# Substitutions in a minibinder against a clostridial eL8/eL30/eS12/Gadd45 domain protein

The target is a ribosomal protein eL8/eL30/eS12/Gadd45 domain-containing protein from Clostridia: MPQPNKLTNAIGFAMKAGKLVSGDFSVEKLARSGKARLLLLDDAASANTKEKYQALSASKNVELIEISSLGNWIGKPGRMVAAVTDLNFTTMIKRANADANSAAGE

The starting design is an 80-residue minibinder: SPEDERKEPEIDKALQKLVKKVDKILKKFEDAGKSEKARKAAKKALKKLFAAFIEKWKNNPVFLENLKEYKKVKLDAVDQ

Modelled complex:
Amino acid sequence: MPQPNKLTNAIGFAMKAGKLVSGDFSVEKLARSGKARLLLLDDAASANTKEKYQALSASKNVELIEISSLGNWIGKPGRMVAAVTDLNFTTMIKRANADANSAAGE
Amino acid sequence: SPEDERKEPEIDKALQKLVKKVDKILKKFEDAGKSEKARKAAKKALKKLFAAFIEKWKNNPVFLENLKEYKKVKLDAVDQ
Repeated sequence: MPQPNKLTNAIGFAMKAGKLVSGDFSVEKLARSGKARLLLLDDAASANTKEKYQALSASKNVELIEISSLGNWIGKPGRMVAAVTDLNFTTMIKRANADANSAAGE
Repeated sequence: SPEDERKEPEIDKALQKLVKKVDKILKKFEDAGKSEKARKAAKKALKKLFAAFIEKWKNNPVFLENLKEYKKVKLDAVDQ
């Protein structure tokens, strides 16, 4: 059972603020148009979906964060991908992610 | 419950209104060429805006924690 943490709470906050778009069609459109500031990808997404967004991340120079149970944290169960559309909410999420990875990396 | 549904949309709507006001303050600061006078005005406006919003939502600790972090990120952006 997934437990909320600083990262998942920041993602939920961005969703409530209207600064997060979810779903494969919408996120791909934003990424290709250069409007996605950060990509969020469920670690349970299919290999094809992961390759797609990893390629978009590289080609558009947009950071990609993999997270468990993304749909739960944004209140849309089953959603496998999201894009953050605001630089400052991206900063909040990246800071929260860096804290978690530092603890896990040790 | 219908009342629970009304509460959730009202919080989201209120936050989105705050975000729009914050974005307007930052745009005004940038349009003024990031002068020191404009920086001080933007910081004052942001602090006042966030103080009122934090007081309103002080009884939701997870939301409040993220709101304070959002405030910090926006104030840091003005200090750039």

The site spans two mostly helical stretches of the target, K6 to K19 and D86 to R95. F13, A17, F89 and M92 form a hydrophobic patch, bordered by the positive charges of K6, K16, K19 and R95. The binder covers it with helices 1 and 3.

All structures and binding effects here come from computation, not experiment. Each variant is built on and compared with the baseline, the best design so far. Substitutions are always in the binder.

1. D12Q, L67I and V73R are combined. D12 forms a salt bridge with target K16, L67 grazes target F13, and V73 rests against target N88, T91 and M92. Predicted affinity is far lower. The complex cannot be modelled with confidence, so the lost charge and the bulky arginine are only suspects.

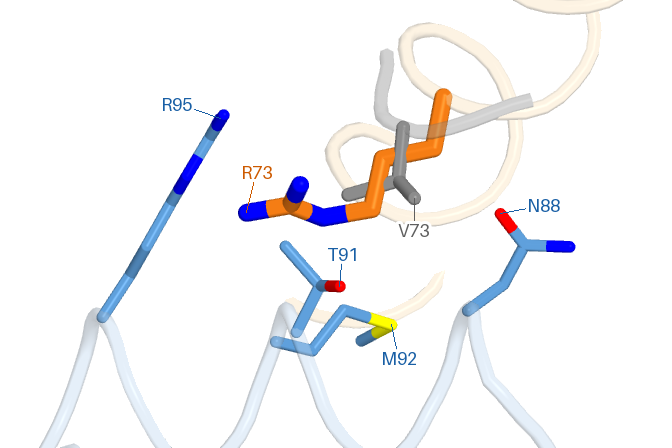
V73R beside target N88, T91, M92 and R95, with the old side chain gray, the new one orange and target residues blue. The close-ups each come from a single predicted structure, whose polar contacts are dashed; only those that persist from model to model count as bonds in the text.

2. L15V shortens a leucine lying against target F13, K16 and A17. The variant comes out far ahead in the prediction and becomes the baseline. Valine keeps the same partners while nearby contacts shift: binder V19 reaches target A17 and binder N66 hydrogen-bonds to the backbone of target N9, although binder Q16 loses its contacts. A side chain branched at the beta carbon may seat the helices better.

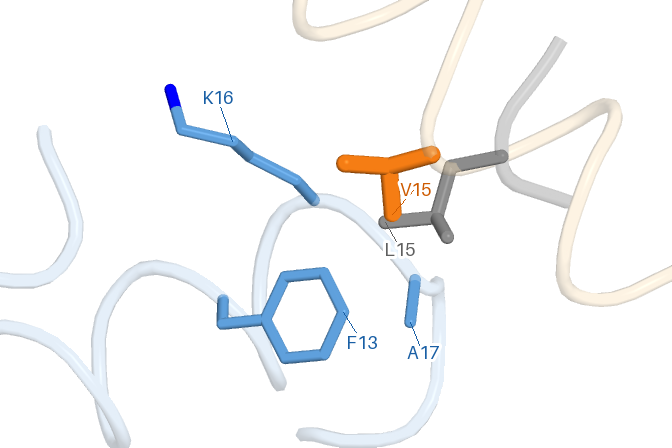
L15V with target F13, K16 and A17.

3. Y70F removes the hydroxyl from a ring that contacts target F13, F89 and M92. This variant is predicted to bind much more weakly. Phenylalanine touches the same residues, so the contacts do not explain the drop.

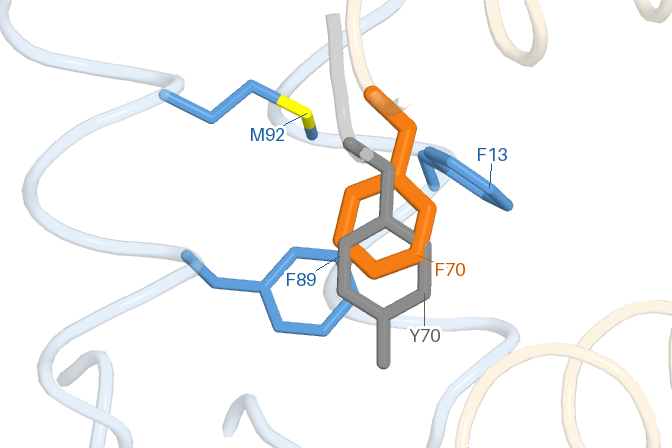
Y70F among target F13, F89 and M92.

4. N66A comes with K74R. N66 hydrogen-bonds to the backbone of target N9 and touches target F13 and M92, while K74 lies against target N88. The pair scores above the baseline and is carried forward. A66 retains only the F13 contact, and R74 stays on N88. This comparison alone cannot say which substitution helps.

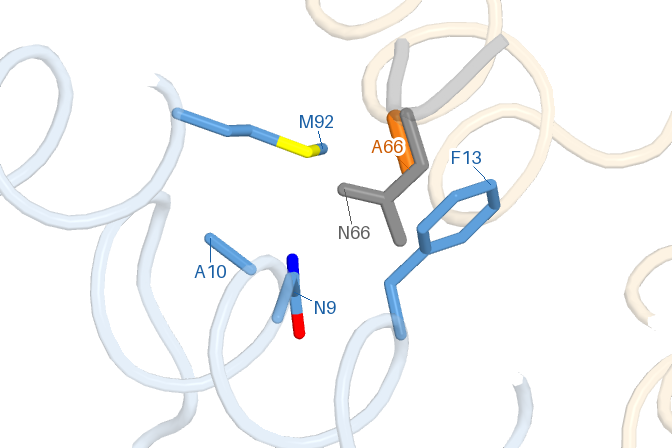
N66A near target N9, A10, F13 and M92.

5. V19T, V73I and D76E alter both interface helices. V19 touches target F89, V73 meets target N88, T91, M92 and R95, and D76 pairs with the charge of R95. The variant falls far behind in the prediction. I73 and E76 preserve their contacts, whereas T19 trades F89 for target A17. A hydroxyl on the hydrophobic patch may be costly, but so may the larger side chains on helix 3.

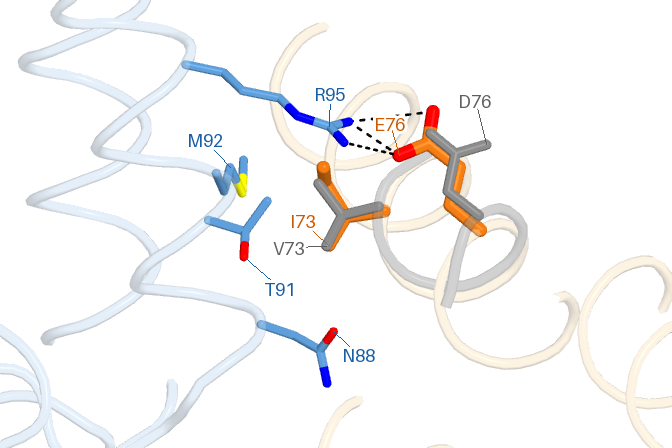
V73I and D76E with target N88, T91, M92 and R95.

6. I11W, Y70M and K72Q are made together. I11 leans on target K16, Y70 covers target F13, F89 and M92, and K72 just reaches target R95. The result scores far below the baseline. No reliable binding geometry emerges. Losing the ring at 70 is a plausible cause, though it is not isolated.

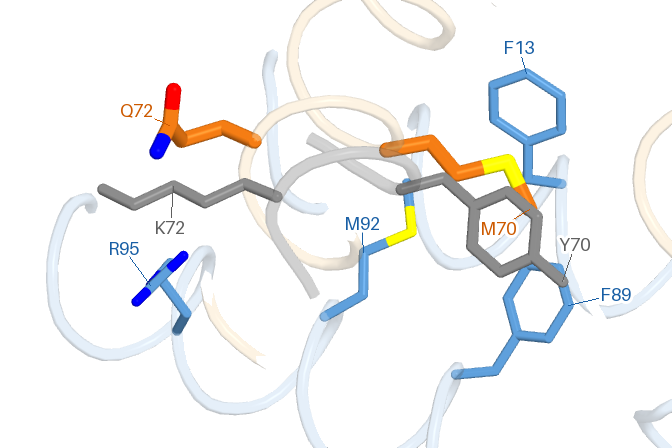
Y70M and K72Q beside target F13, F89, M92 and R95.

7. A66V, Y70E and V73Q change successive turns of helix 3, where A66 touches target F13, Y70 spans the hydrophobic patch and V73 meets target M92 and its neighbors. Predicted binding is much weaker. The binder's placement is uncertain, but burying a charge and an amide against a nonpolar surface is likely to be unfavorable.

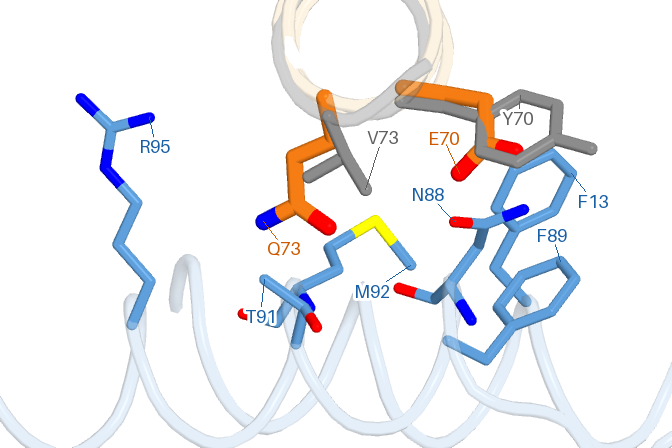
V73Q and Y70E with target F13, N88, F89, T91, M92 and R95.

8. A66N restores asparagine where alanine touches only target F13. Predicted affinity is higher, and this becomes the baseline. N66 regains its hydrogen bond to the backbone of target N9 and rests against N9, F13 and M92, which probably explains the gain. This design differs from variant 2 only by K74R, so the advance in variant 4 appears to come from the arginine.

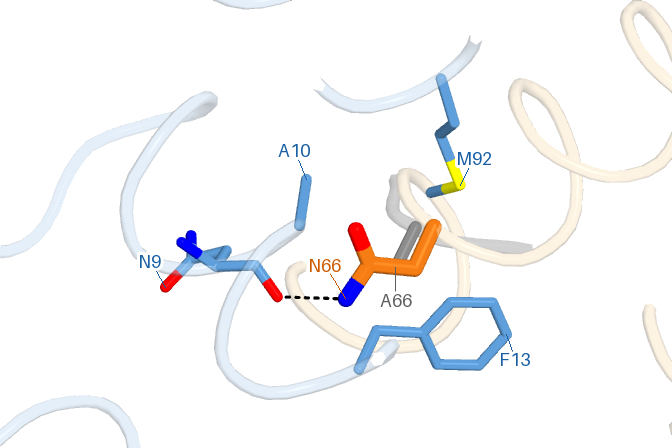
A66N near target N9, A10, F13 and M92.

9. V15I is paired with N60H. V15 sits against target F13, K16 and A17, while N60 lies in a loop with no lasting target contact. The pair comes out far behind in the prediction. I15 loses K16, H60 makes no stable contact, and binder N66 loses its hydrogen bond to target N9. The interface may have shifted, but this variant cannot assign the cause.

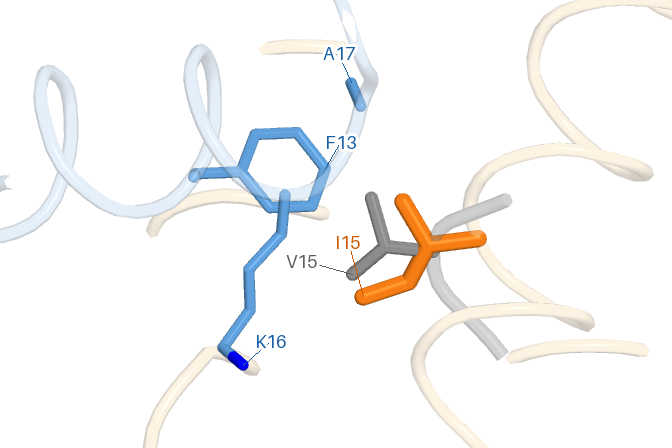
V15I with target F13, K16 and A17.

10. V19Y and E69T replace a valine touching target A17 and F89, and a glutamate that touches target M92 and forms a salt bridge with target K6. Predicted affinity is much lower. Without a dependable model of the complex, crowding by tyrosine and loss of the charge pair both remain possible reasons.

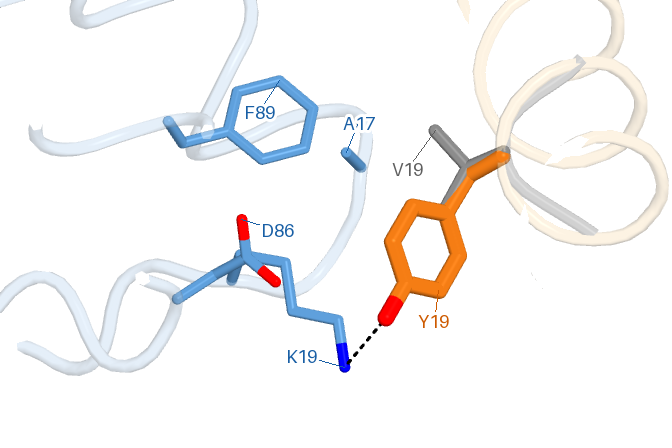
V19Y beside target A17, K19, D86 and F89.

11. V15I alone adds a carbon to the valine facing target F13, K16 and A17. It scores about level with the baseline and is not kept. Isoleucine holds the same contacts, consistent with either beta-branched residue fitting here. The drop in variant 9 therefore seems to involve N60H, alone or in combination with I15.

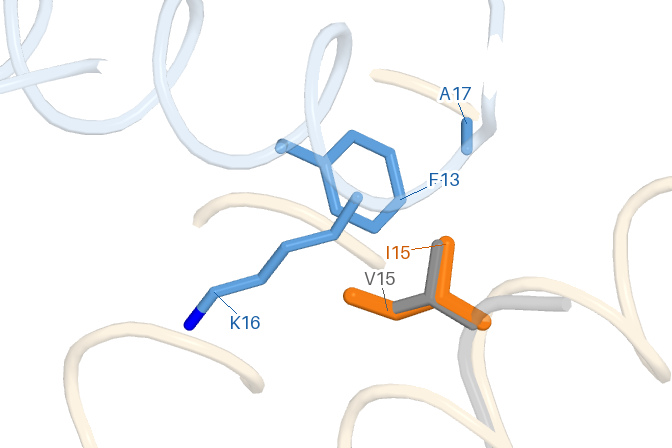
V15I against target F13, K16 and A17.

12. E65K reverses the charge of a residue that only brushes target K6 and N9. The variant is predicted to bind far more weakly. K65 finds no steady partner. Repulsion from this positive part of the target is a likely reason, since charges interact even without close packing.

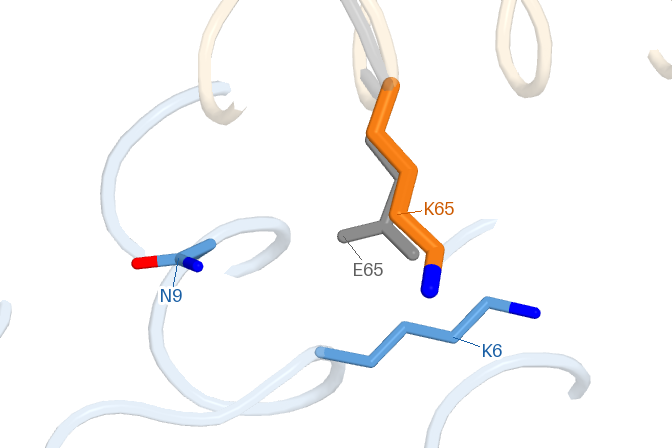
E65K near target K6 and N9.

13. V73M and D76A change the valine set among target N88, T91, M92 and R95, and the aspartate paired with R95. Together they score far below the baseline. M73 keeps only N88 and M92, and A76 cannot form the salt bridge. Releasing R95 at both positions may account for the loss.

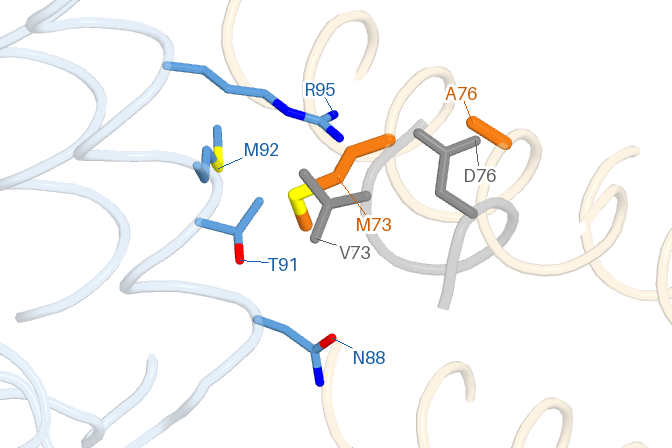
V73M and D76A with target N88, T91, M92 and R95.

14. V73Y alone puts an aromatic ring in place of that same valine, against target N88, T91, M92 and R95. The prediction places it far behind. No trustworthy bound arrangement is found, which suggests that the space valine fills is too small for tyrosine.

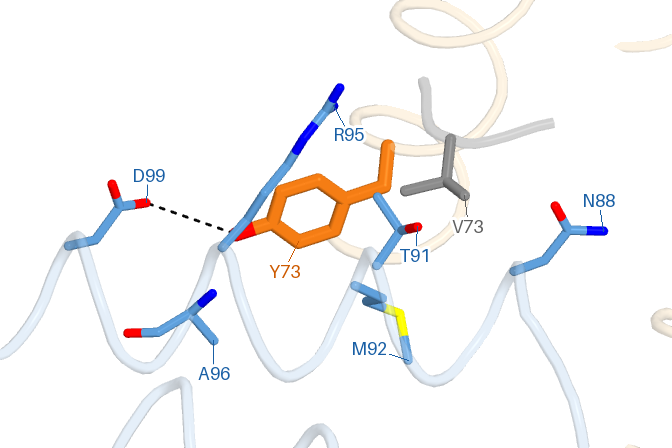
V73Y beside target N88, T91, M92, R95, A96 and D99.

15. E8N neutralizes a glutamate that forms a salt bridge with target K16. Predicted affinity is essentially unchanged, and the baseline stays. N8 hardly reaches K16, but binder E5 gains a backbone hydrogen bond to it, and binder R6 hydrogen-bonds to target N72. These contacts may compensate, or the salt bridge may contribute little.

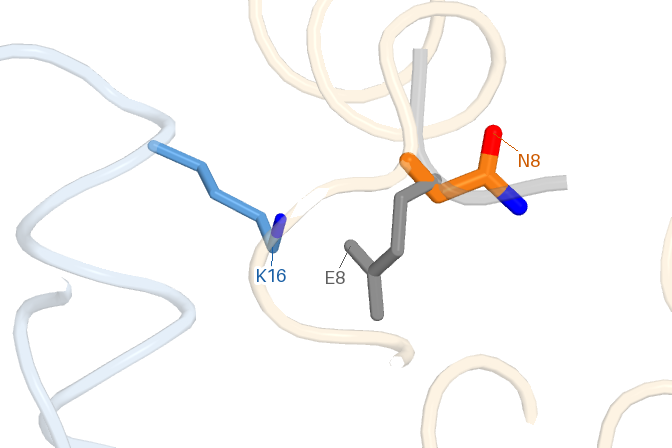
E8N with target K16.

16. V15I, N60H and R74L are combined. V15 contacts target F13, K16 and A17, N60 has no regular target partner, and R74 lies against target N88. The variant is predicted to bind more tightly and becomes the baseline. I15 and L74 keep those partners, and H60 still has none. Only R74L separates this design from variant 9, so leucine makes the difference in this setting. A compact nonpolar side chain may settle better against N88, though the contacts do not show why.

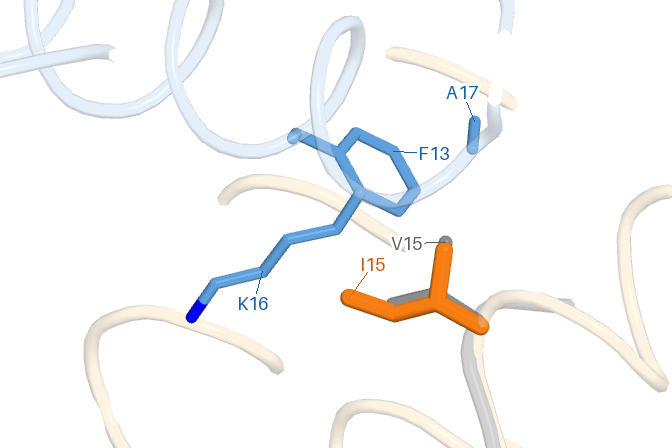
V15I beside target F13, K16 and A17.

17. Y70F is made on the new baseline, where tyrosine still covers target F13, F89 and M92. The two come out about even in the prediction, and tyrosine stays. F70 keeps those contacts and adds target N88. The contrast with variant 3 suggests that the hydroxyl's value depends on the surrounding sequence.

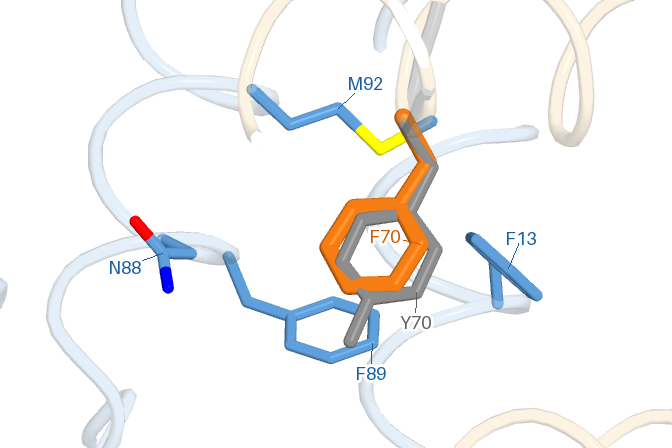
Y70F among target F13, N88, F89 and M92.

The best design overall is variant 16: SPEDERKEPEIDKAIQKLVKKVDKILKKFEDAGKSEKARKAAKKALKKLFAAFIEKWKNHPVFLENLKEYKKVLLDAVDQ

It differs from the start by L15I, N60H and K74L. Its predicted affinity is far higher, and its interface is modelled with confidence.

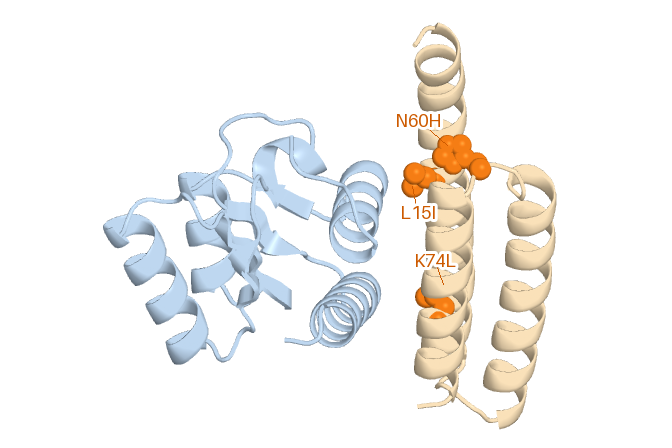
The final complex, with the target pale blue, the binder pale orange and side chains that differ from the start as orange spheres.

Against this target, the predictions favor a closely fitted hydrophobic center. Binder position 15 suits valine or isoleucine against target F13, K16 and A17. Position 70 suits an aromatic ring over target F13, F89 and M92, with tyrosine the more dependable choice. Valine remains the best-supported residue at 19 and 73, although most alternatives are tested only in combination. Asparagine at 66 supplies a hydrogen bond to the backbone of target N9, and leucine at 74 is favored beside target N88, at least alongside binder I15 and H60.

Around that center, the predictions favor acidic residues facing the target's positive border: binder D12, D23, E69 and D76 pair with target K16, K19, K6 and R95, respectively, while binder E8 appears replaceable. They most clearly disfavor lysine at 65 and tyrosine at 73. With less certainty, they also argue against polar or bulky residues at 19 and 73, nonaromatic residues at 70, and removing the acids at 12, 69 and 76.